The target was a CRM domain-containing protein from the Asgard group, and the binder was a nanobody, with residues numbered sequentially along each chain.

Target sequence: MSKKLKKRLEKQLAQKWHEKADVNIGKKGISAGVVGEIDRRLEEQALIKIKFLQNFLTEDFSQAIQQLVKKTNSQLVEKRGKTVILYRAKQQQERAKSF

Starting nanobody: EVKLVESGGGLVQPGGSLRLSCAASGSLSIFIAVGWYRQTPGKQRDLVADIIFTGSIGYGDSVKGRFTISRDNTKNTVYLQMNSLKPEDTAVYYCYGVDTSGRSYWGQGTQVTVSS

Folding the sequences together gives this model.
């Protein structure tokens, strides 16, 4: 990976960490509604930040993250405490850039 | 494991065009960046073009305005349209991808020769 490309990608990740979370997960847990919202955000941005609120009840955060990744067909990019960044490539925007 | 395979290289006259294709054996969706590099003997691989996950495109200075990169995730393919080719564009062209862990993936390369 070139230094220029690495800097471009690192800038995007750093910006995402400074933004507010795109989705918060609270006491309702990883519900169908939450999964649907995450799916819409991934199609819009490809890279999203998700915060697990204090009222999210789990005994195993790693298992919760694995469940979330599986249900959203995404990839875990980075985790900091109770906040994760997920990635999933967009389909529709890639076609628009083929012009 | 995902493999990248280039095609479309060959011999072309100056001013001609070629379209390179890069097929992924798996899903292109694992990549946060895809692109093309080229290399002449004895030199480092130089950036030709890349696309990051935001859709932002970067071009090498020597190809801006002549080359166009695109990707089609439904066909698991990355393209490089090369127009107004010059002898200086003669090189081995490599498809390139980076996944979310920062792992690099390289194709085997396809030769492009621009000569009279």
């Amino acid at each position: 990976m070139s230094k220029k490309l690495k800097k471009r990608l690192e800038k995007q990740l750093a910006q995402k960490w400074h933004e507010k979370a795109d989705v918060n997960i609270g006491k309702k847990g990883i519900s169908a509604g939450v999964v649907g919202e995450i799916d819409r955000r991934l199609e819009e941005q490809a890279l999203i930040k998700i915060k697990f609120l204090q009222n999210f009840l789990t005994e195993d955060f790693s298992q919760a993250i694995q469940q979330l990744v599986k249900k959203t067909n995404s990839q875990l990019v980075e985790k900091r405490g109770k906040t994760v960044i997920l990635y999933r490539a967009k389909q529709q925007q890639e076609r628009a850039k083929s012009f | 494991e995902v493999k990248l395979v280039e095609s479309g290289g060959g011999l072309v006259q100056p001013g001609g065009s070629l379209r390179l294709s890069c097929a992924a054996s798996g899903s292109l969706s694992i990549f946060i960046a895809v692109g093309w590099y080229r290399q002449t003997p004895g030199k480092q691989r130089d950036l030709v073009a890349d696309i990051i996950f935001t859709g932002s495109i970067g071009y090498g200075d020597s190809v801006k305005g002549r080359f166009t990169i695109s990707r089609d995730n439904t066909k698991n393919t990355v393209y490089l349209q090369m127009n107004s080719l010059k002898p200086e564009d003669t090189a081995v062209y490599y498809c390139y991808g980076v996944d979310t862990s920062g792992r690099s993936y390289w194709g085997q390369g396809t030769q492009v020769t621009v000569s009279s």

All structures and effects described here came from computation, and none was measured by experiment.

## Mutant 1: positions 29 and 53

Changing serine 29 to arginine in CDR1 and phenylalanine 53 to methionine in CDR2 raised predicted affinity over the starting nanobody. Ser29 had only grazed the target. Arg29 formed a salt bridge with target Glu43 and hydrogen bonds to Gln75, Ala89 and Gln91, despite the like charge of nearby Arg88. The flexible Met53 kept the phenylalanine's packing against target Leu9, Gln12, Leu47 and Tyr87, reached Leu13, and gained a backbone hydrogen bond to Gln12. Either substitution could have helped, and both were carried forward.

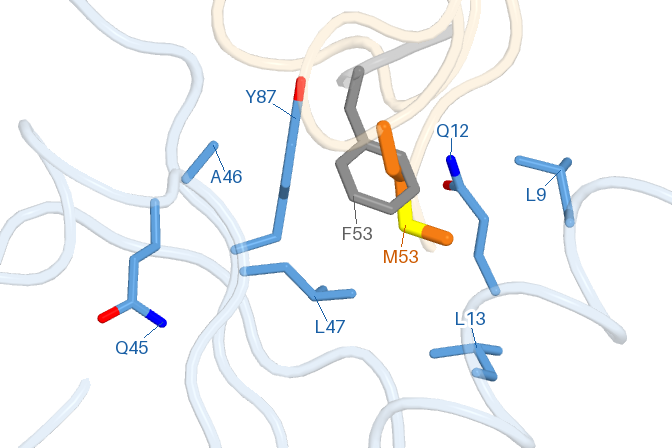
Phenylalanine 53 to methionine near target Leu9, Gln12, Leu13, Leu47 and Tyr87, with the old side chain gray, the new one orange and target residues blue. In every panel, a dashed line is a polar contact in that particular model; the text follows the consensus of the predictions, so the two can differ.

## Mutant 2: positions 32 and 54

With isoleucine 32 to proline in CDR1 and threonine 54 to isoleucine in CDR2, predicted affinity was much lower than for the best design so far. Pro32 kept the contact with target Tyr87 but lost Leu9, while Ile54, like the threonine, still engaged Gln12 and Leu47. Proline restricts the backbone and may have distorted CDR1, whose backbone hydrogen bonds to target Gln75 disappeared.

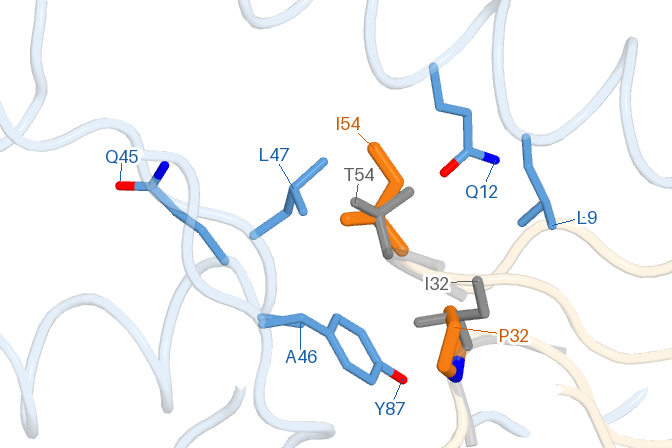
Isoleucine 32 to proline and threonine 54 to isoleucine, with target Leu9, Gln12, Leu47 and Tyr87.

## Mutant 3: positions 32 and 53

Isoleucine 32 to phenylalanine, paired with methionine 53 to asparagine, lowered predicted affinity sharply. Both original residues had rested against target Leu9 and Tyr87, but the mutant could not be placed reliably on the target. A rigid ring may have crowded this greasy patch, or a polar amide may have covered it poorly.

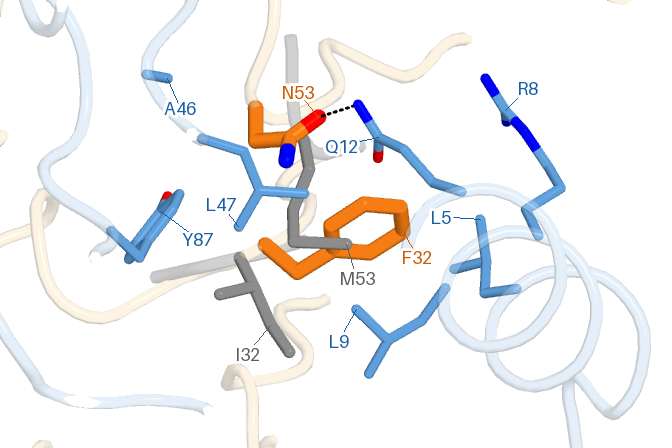
Isoleucine 32 to phenylalanine and methionine 53 to asparagine, with target Leu9, Gln12, Leu47 and Tyr87.

## Mutant 4: positions 51 and 102

Predicted affinity fell steeply with isoleucine 51 to arginine in CDR2 and glycine 102 to threonine in CDR3. Ile51 had only brushed target Glu94, and Arg51 found no lasting partner. Thr102 packed against target Met1, which the glycine had scarcely reached, while binder Met53 lost its hold on Gln12. Position 51 usually faces into a nanobody's core, so a charge there may have unsettled CDR2.

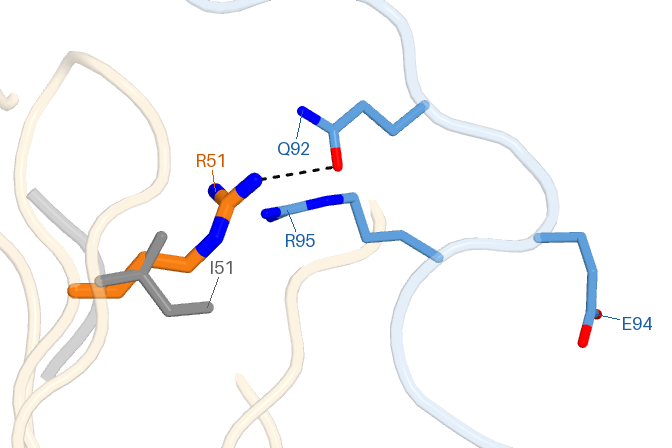
Isoleucine 51 to arginine, with target Gln92, Glu94 and Arg95.

## Mutant 5: positions 32 and 50

The substitutions isoleucine 32 to aspartate and aspartate 50 to asparagine, in CDR1 and CDR2, gave much lower predicted affinity. No dependable binding mode emerged. The first put a charge where isoleucine had packed against target Leu9 and Tyr87, and the second removed the charge that had paired with target Arg8. Either could plausibly have been costly.

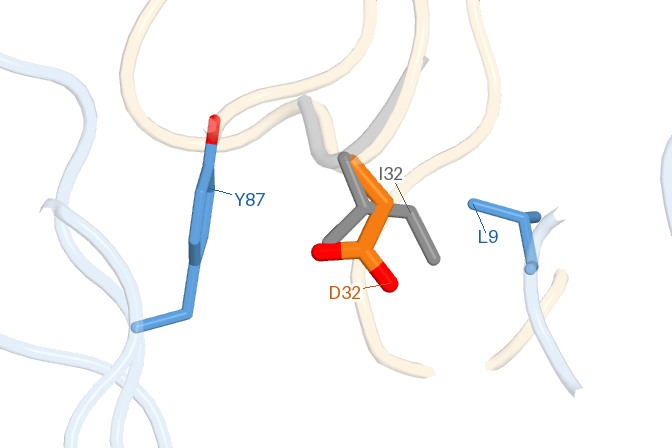
Isoleucine 32 to aspartate, overlaid on the earlier design's pose, with target Leu9 and Tyr87.

## Mutant 6: positions 31 and 96

When phenylalanine 31 to arginine in CDR1 was combined with tyrosine 96 to aspartate in CDR3, predicted affinity dropped far below that of the best design so far. Phe31 had made a backbone hydrogen bond to target Tyr87, and Tyr96 had packed against Leu5. The mutant's placement was uncertain, but a short, charged aspartate seemed a poor partner for that leucine.

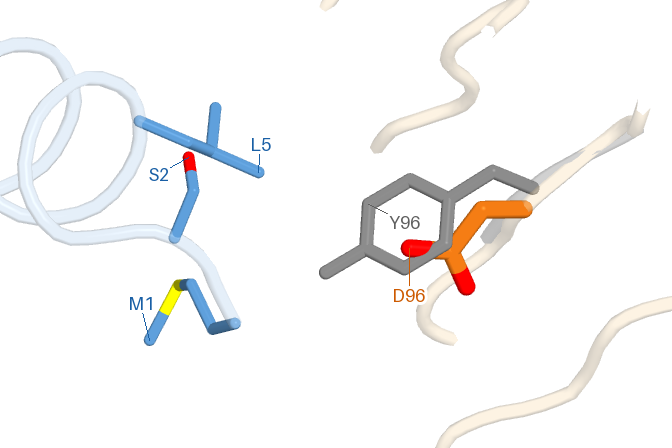
Tyrosine 96 to aspartate, overlaid on the earlier design's pose, with target Met1, Ser2 and Leu5.

## Mutant 7: positions 33 and 50

Alanine 33 to phenylalanine in CDR1, together with aspartate 50 to tyrosine, caused a large fall in predicted affinity. The model settled on no convincing complex. Ala33 already touched target Leu5, perhaps leaving no room for a ring, and a neutral tyrosine could not replace the salt bridge from Asp50 to target Arg8.

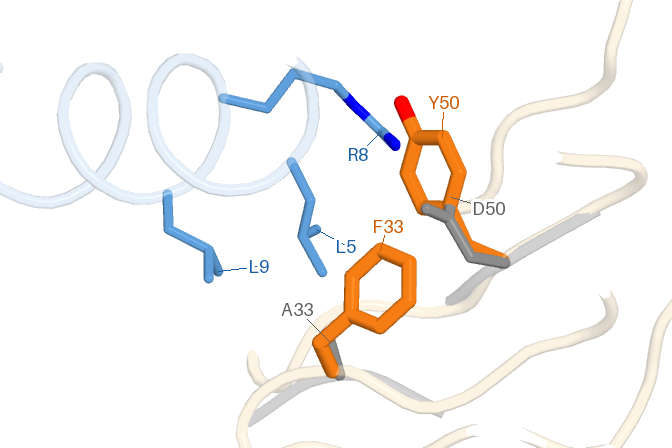
Alanine 33 to phenylalanine and aspartate 50 to tyrosine, overlaid on the earlier design's pose, with target Leu5, Arg8 and Leu9.

## Mutant 8: positions 96 and 100

Predicted affinity was much lower for tyrosine 96 to phenylalanine with threonine 100 to arginine, both in CDR3. Tyr96 had lain against target Leu5, and Thr100 had packed and hydrogen-bonded with Gln75. The new contacts could not be established with confidence. Phenylalanine removed only a hydroxyl, so the bulky arginine was the more obvious suspect, although neither was tested alone.

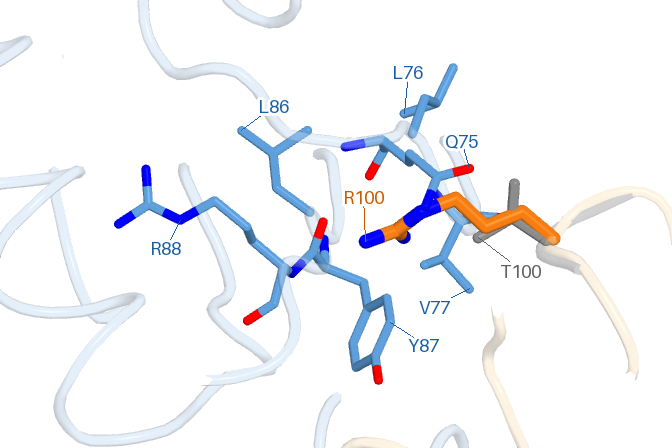
Threonine 100 to arginine, overlaid on the earlier design's pose, with target Gln75, Val77, Tyr87 and Arg88.

## Mutant 9: positions 29 and 57

Substituting arginine 29 to tryptophan and, in CDR2, isoleucine 57 to asparagine reduced predicted affinity greatly. Trp29 packed only against target Asn73, giving up the salt bridge to Glu43 and the hydrogen bonds to Gln75, Ala89 and Gln91. Position 57 stayed at the margin of the interface, so the loss of the arginine's polar network was the likelier cause.

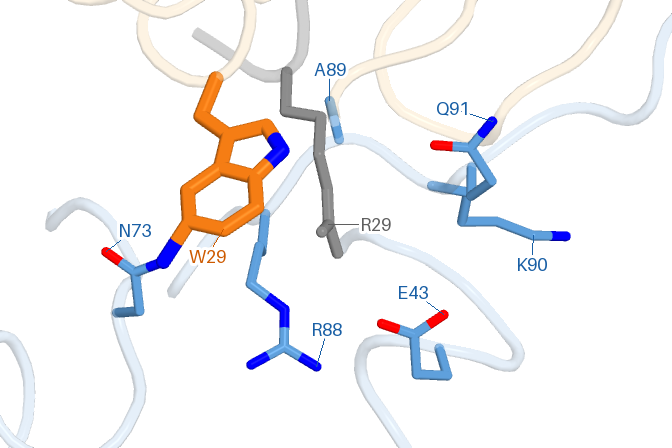
Arginine 29 to tryptophan, with target Glu43, Asn73, Arg88, Ala89 and Gln91.

## Mutant 10: positions 56 and 99

Serine 56 to glutamate in CDR2 and aspartate 99 to arginine in CDR3 together produced higher predicted affinity. Ser56 had hardly reached target Gln12, whereas the longer Glu56 hydrogen-bonded to it and formed a salt bridge with Arg8. Position 99 went from no stable contact to a light touch on target Gln75. The contacts pointed to the glutamate as the probable source of the gain, and both substitutions entered the best design so far.

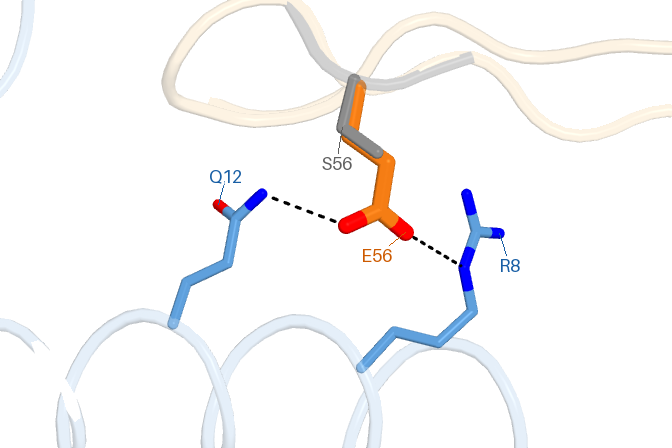
Serine 56 to glutamate, with target Arg8 and Gln12.

## Mutant 11: positions 98 and 101

Predicted affinity rose with valine 98 to leucine and serine 101 to leucine, both in CDR3. Val98 had skimmed target Met1 and Leu5, and Leu98 now packed against Met1. Ser101 had lacked a consistent partner, but Leu101 reached target Leu9. Covering more of the target's nonpolar N-terminal region apparently outweighed the loss of CDR1 backbone hydrogen bonds to Gln75 and Tyr87. Both leucines were kept.

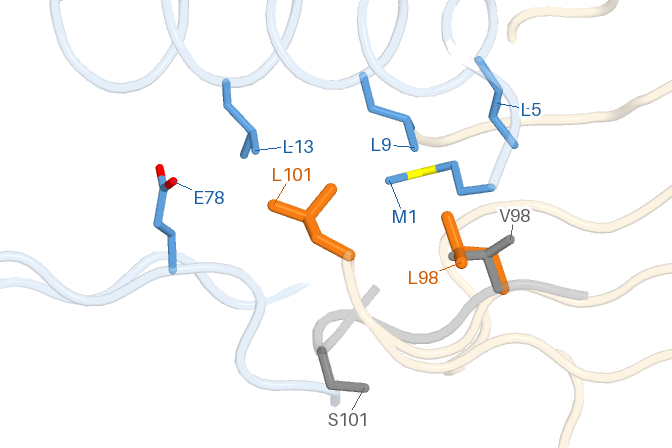
Valine 98 to leucine and serine 101 to leucine, with the old binder overlaid on the new pose beside target Met1, Leu5, Leu9 and Leu13.

## Mutant 12: positions 29 and 32

Arginine 29 to phenylalanine plus isoleucine 32 to valine left predicted affinity much lower than in the best design so far. The mutant had no trustworthy docked position. Phenylalanine could not reproduce the arginine's salt bridge to target Glu43, and the shorter valine may have packed less well against Tyr87.

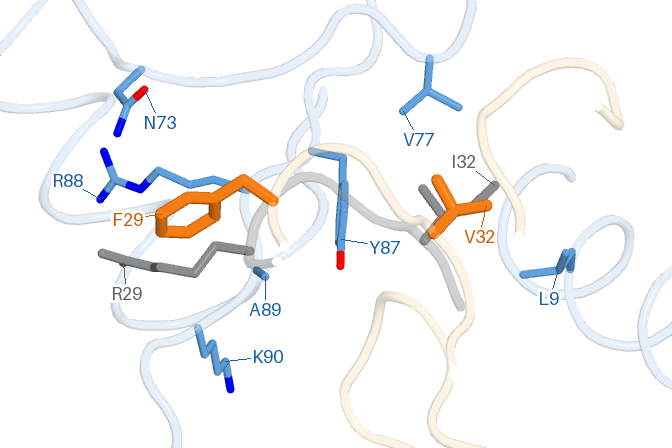
Arginine 29 to phenylalanine and isoleucine 32 to valine, with target Leu9, Tyr87, Arg88 and Ala89.

## Mutant 13: positions 31 and 101

With phenylalanine 31 to leucine and leucine 101 to glutamine, predicted affinity was lower. Leu31 regained a backbone hydrogen bond to target Tyr87, which Phe31 by then only brushed. Gln101, however, lost the leucine's packing against target Leu9 and merely grazed Leu76, suggesting that a polar side chain suited this position less well.

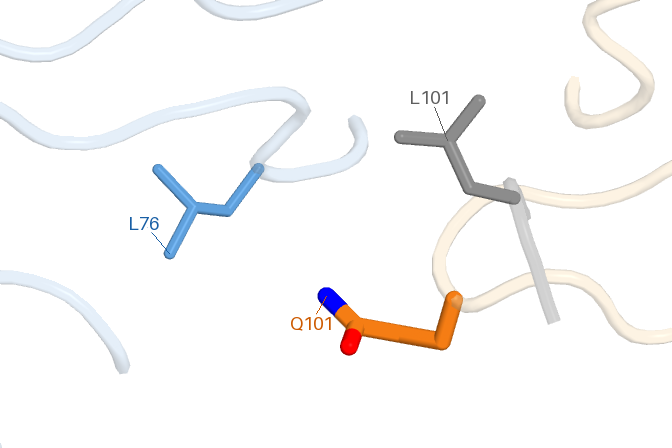
Leucine 101 to glutamine, with the old binder overlaid on the new pose beside target Leu76.

## Mutant 14: positions 32 and 55

Changing isoleucine 32 to leucine and, in CDR2, glycine 55 to aspartate gave higher predicted affinity. Leu32 kept the packing against target Tyr87 and added Val77, while Asp55 lightly touched Gln92, where the glycine had made no regular contact. Binder Thr54 gained a backbone hydrogen bond to target Gln12, although Leu101 left Leu9. Leucine's different branching may have fitted the target's strands better. Both substitutions were carried forward.

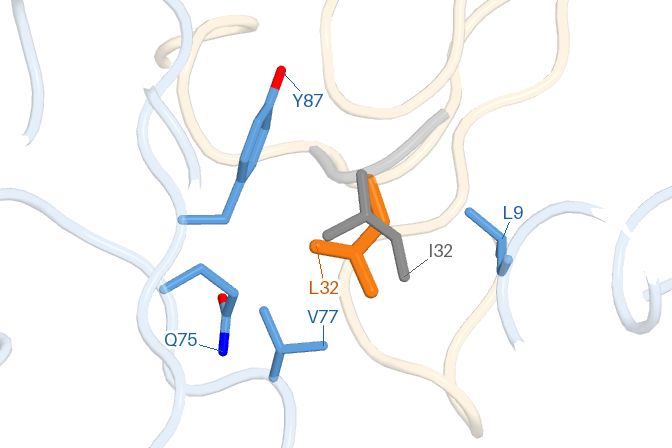
Isoleucine 32 to leucine, with target Leu9, Gln75, Val77 and Tyr87.

## Mutant 15: positions 31 and 54

Phenylalanine 31 to tryptophan and threonine 54 to tryptophan lowered predicted affinity. Position 31 remained in only faint contact with target Tyr87. Trp54 traded the threonine's contacts with target Gln12 and Leu47 for Ala46, Tyr87, Ala89 and Lys90, and binder Met53 lost Leu13 and its hydrogen bond to Gln12. The large ring may have drawn CDR2 away from the target's N-terminal helix.

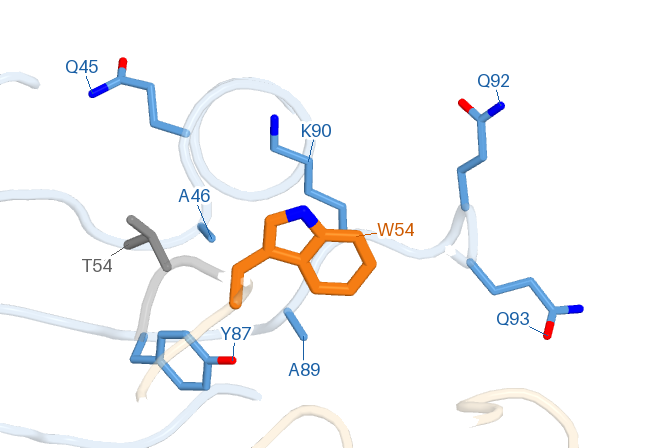
Threonine 54 to tryptophan, with target Ala46, Tyr87, Ala89 and Lys90.

## Mutant 16: positions 96 and 101

A large drop in predicted affinity followed tyrosine 96 to glycine and leucine 101 to valine. Tyr96 had packed against target Leu5, and Leu101 by this stage against Leu13. Gly96 made no persistent contact and Val101 only just reached Met1, so the smaller residues probably left the nonpolar face of the helix poorly covered.

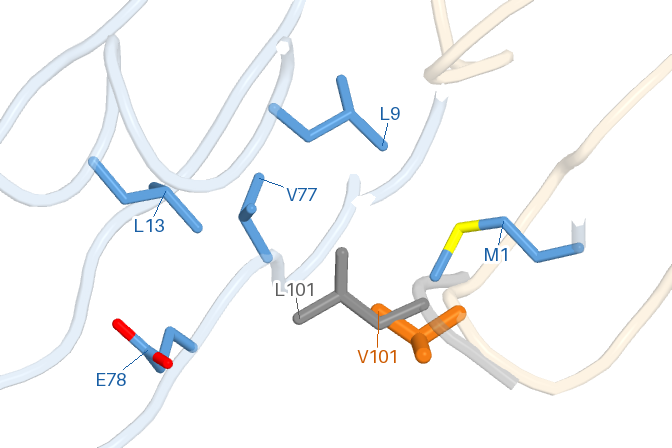
Leucine 101 to valine, with target Met1, Leu9, Leu13, Val77 and Glu78.

## Mutant 17: positions 29 and 96

Predicted affinity was far lower with arginine 29 to tyrosine and tyrosine 96 to asparagine. Tyr29 still packed against target Ala89 and Gln91, but it lost the hydrogen bonds to them and the salt bridge to Glu43. Asn96 gave up the packing against target Leu5. Both losses may have contributed.

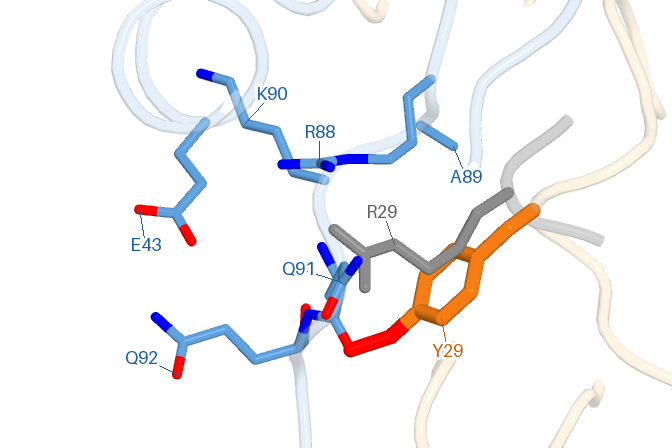
Arginine 29 to tyrosine, with target Glu43, Arg88, Ala89 and Gln91.

## The resulting design

Mutant 14 was the best design overall, with a confidently modelled interface and much higher predicted affinity than the starting nanobody. It carried Arg29, Leu32, Met53, Asp55, Glu56, Leu98, Arg99 and Leu101.

Final nanobody: EVKLVESGGGLVQPGGSLRLSCAASGSLRIFLAVGWYRQTPGKQRDLVADIIMTDEIGYGDSVKGRFTISRDNTKNTVYLQMNSLKPEDTAVYYCYGLRTLGRSYWGQGTQVTVSS

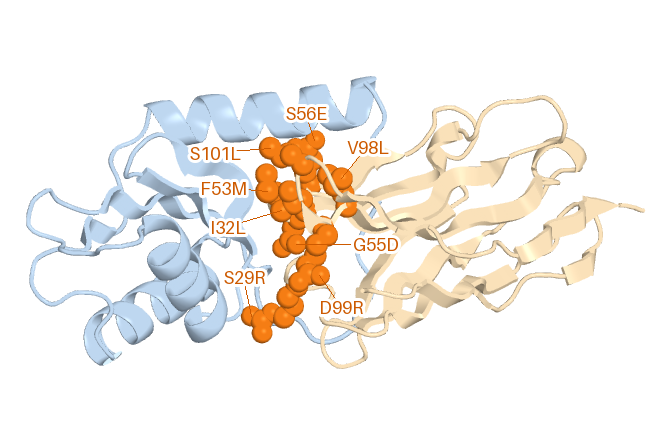
The whole final complex, with the target pale blue, the binder pale orange and the side chains that differ from the start as orange spheres.

## What this target wants from a binder

The predictions favored nonpolar side chains over the target's N-terminal region and the neighboring strands. Binder Met53 spanned target Leu9, Leu13, Leu47 and Tyr87, and Leu32 covered Val77 and Tyr87. The small Ala33, together with Ile52 and Tyr96, met target Leu5, while Leu98 and Leu101 reached Met1 and Leu13.

Around this patch, the predictions favored complementary charges and hydrogen bonds. Binder Asp50 and Glu56 paired with target Arg8, and Thr54 and Glu56 engaged Gln12. Arg29 offered the length and positive charge to link target Glu43, Ala89 and Gln91.

Predicted affinity was lower in every mutant with an aromatic residue at binder position 29, a replacement for Asp50 or Tyr96, or a smaller or polar residue in place of Leu101. The same held for proline, phenylalanine, aspartate or valine at position 32, and for added bulk at 33, 54 or 100. Because substitutions always came in pairs, these were patterns to avoid rather than proven effects of single residues.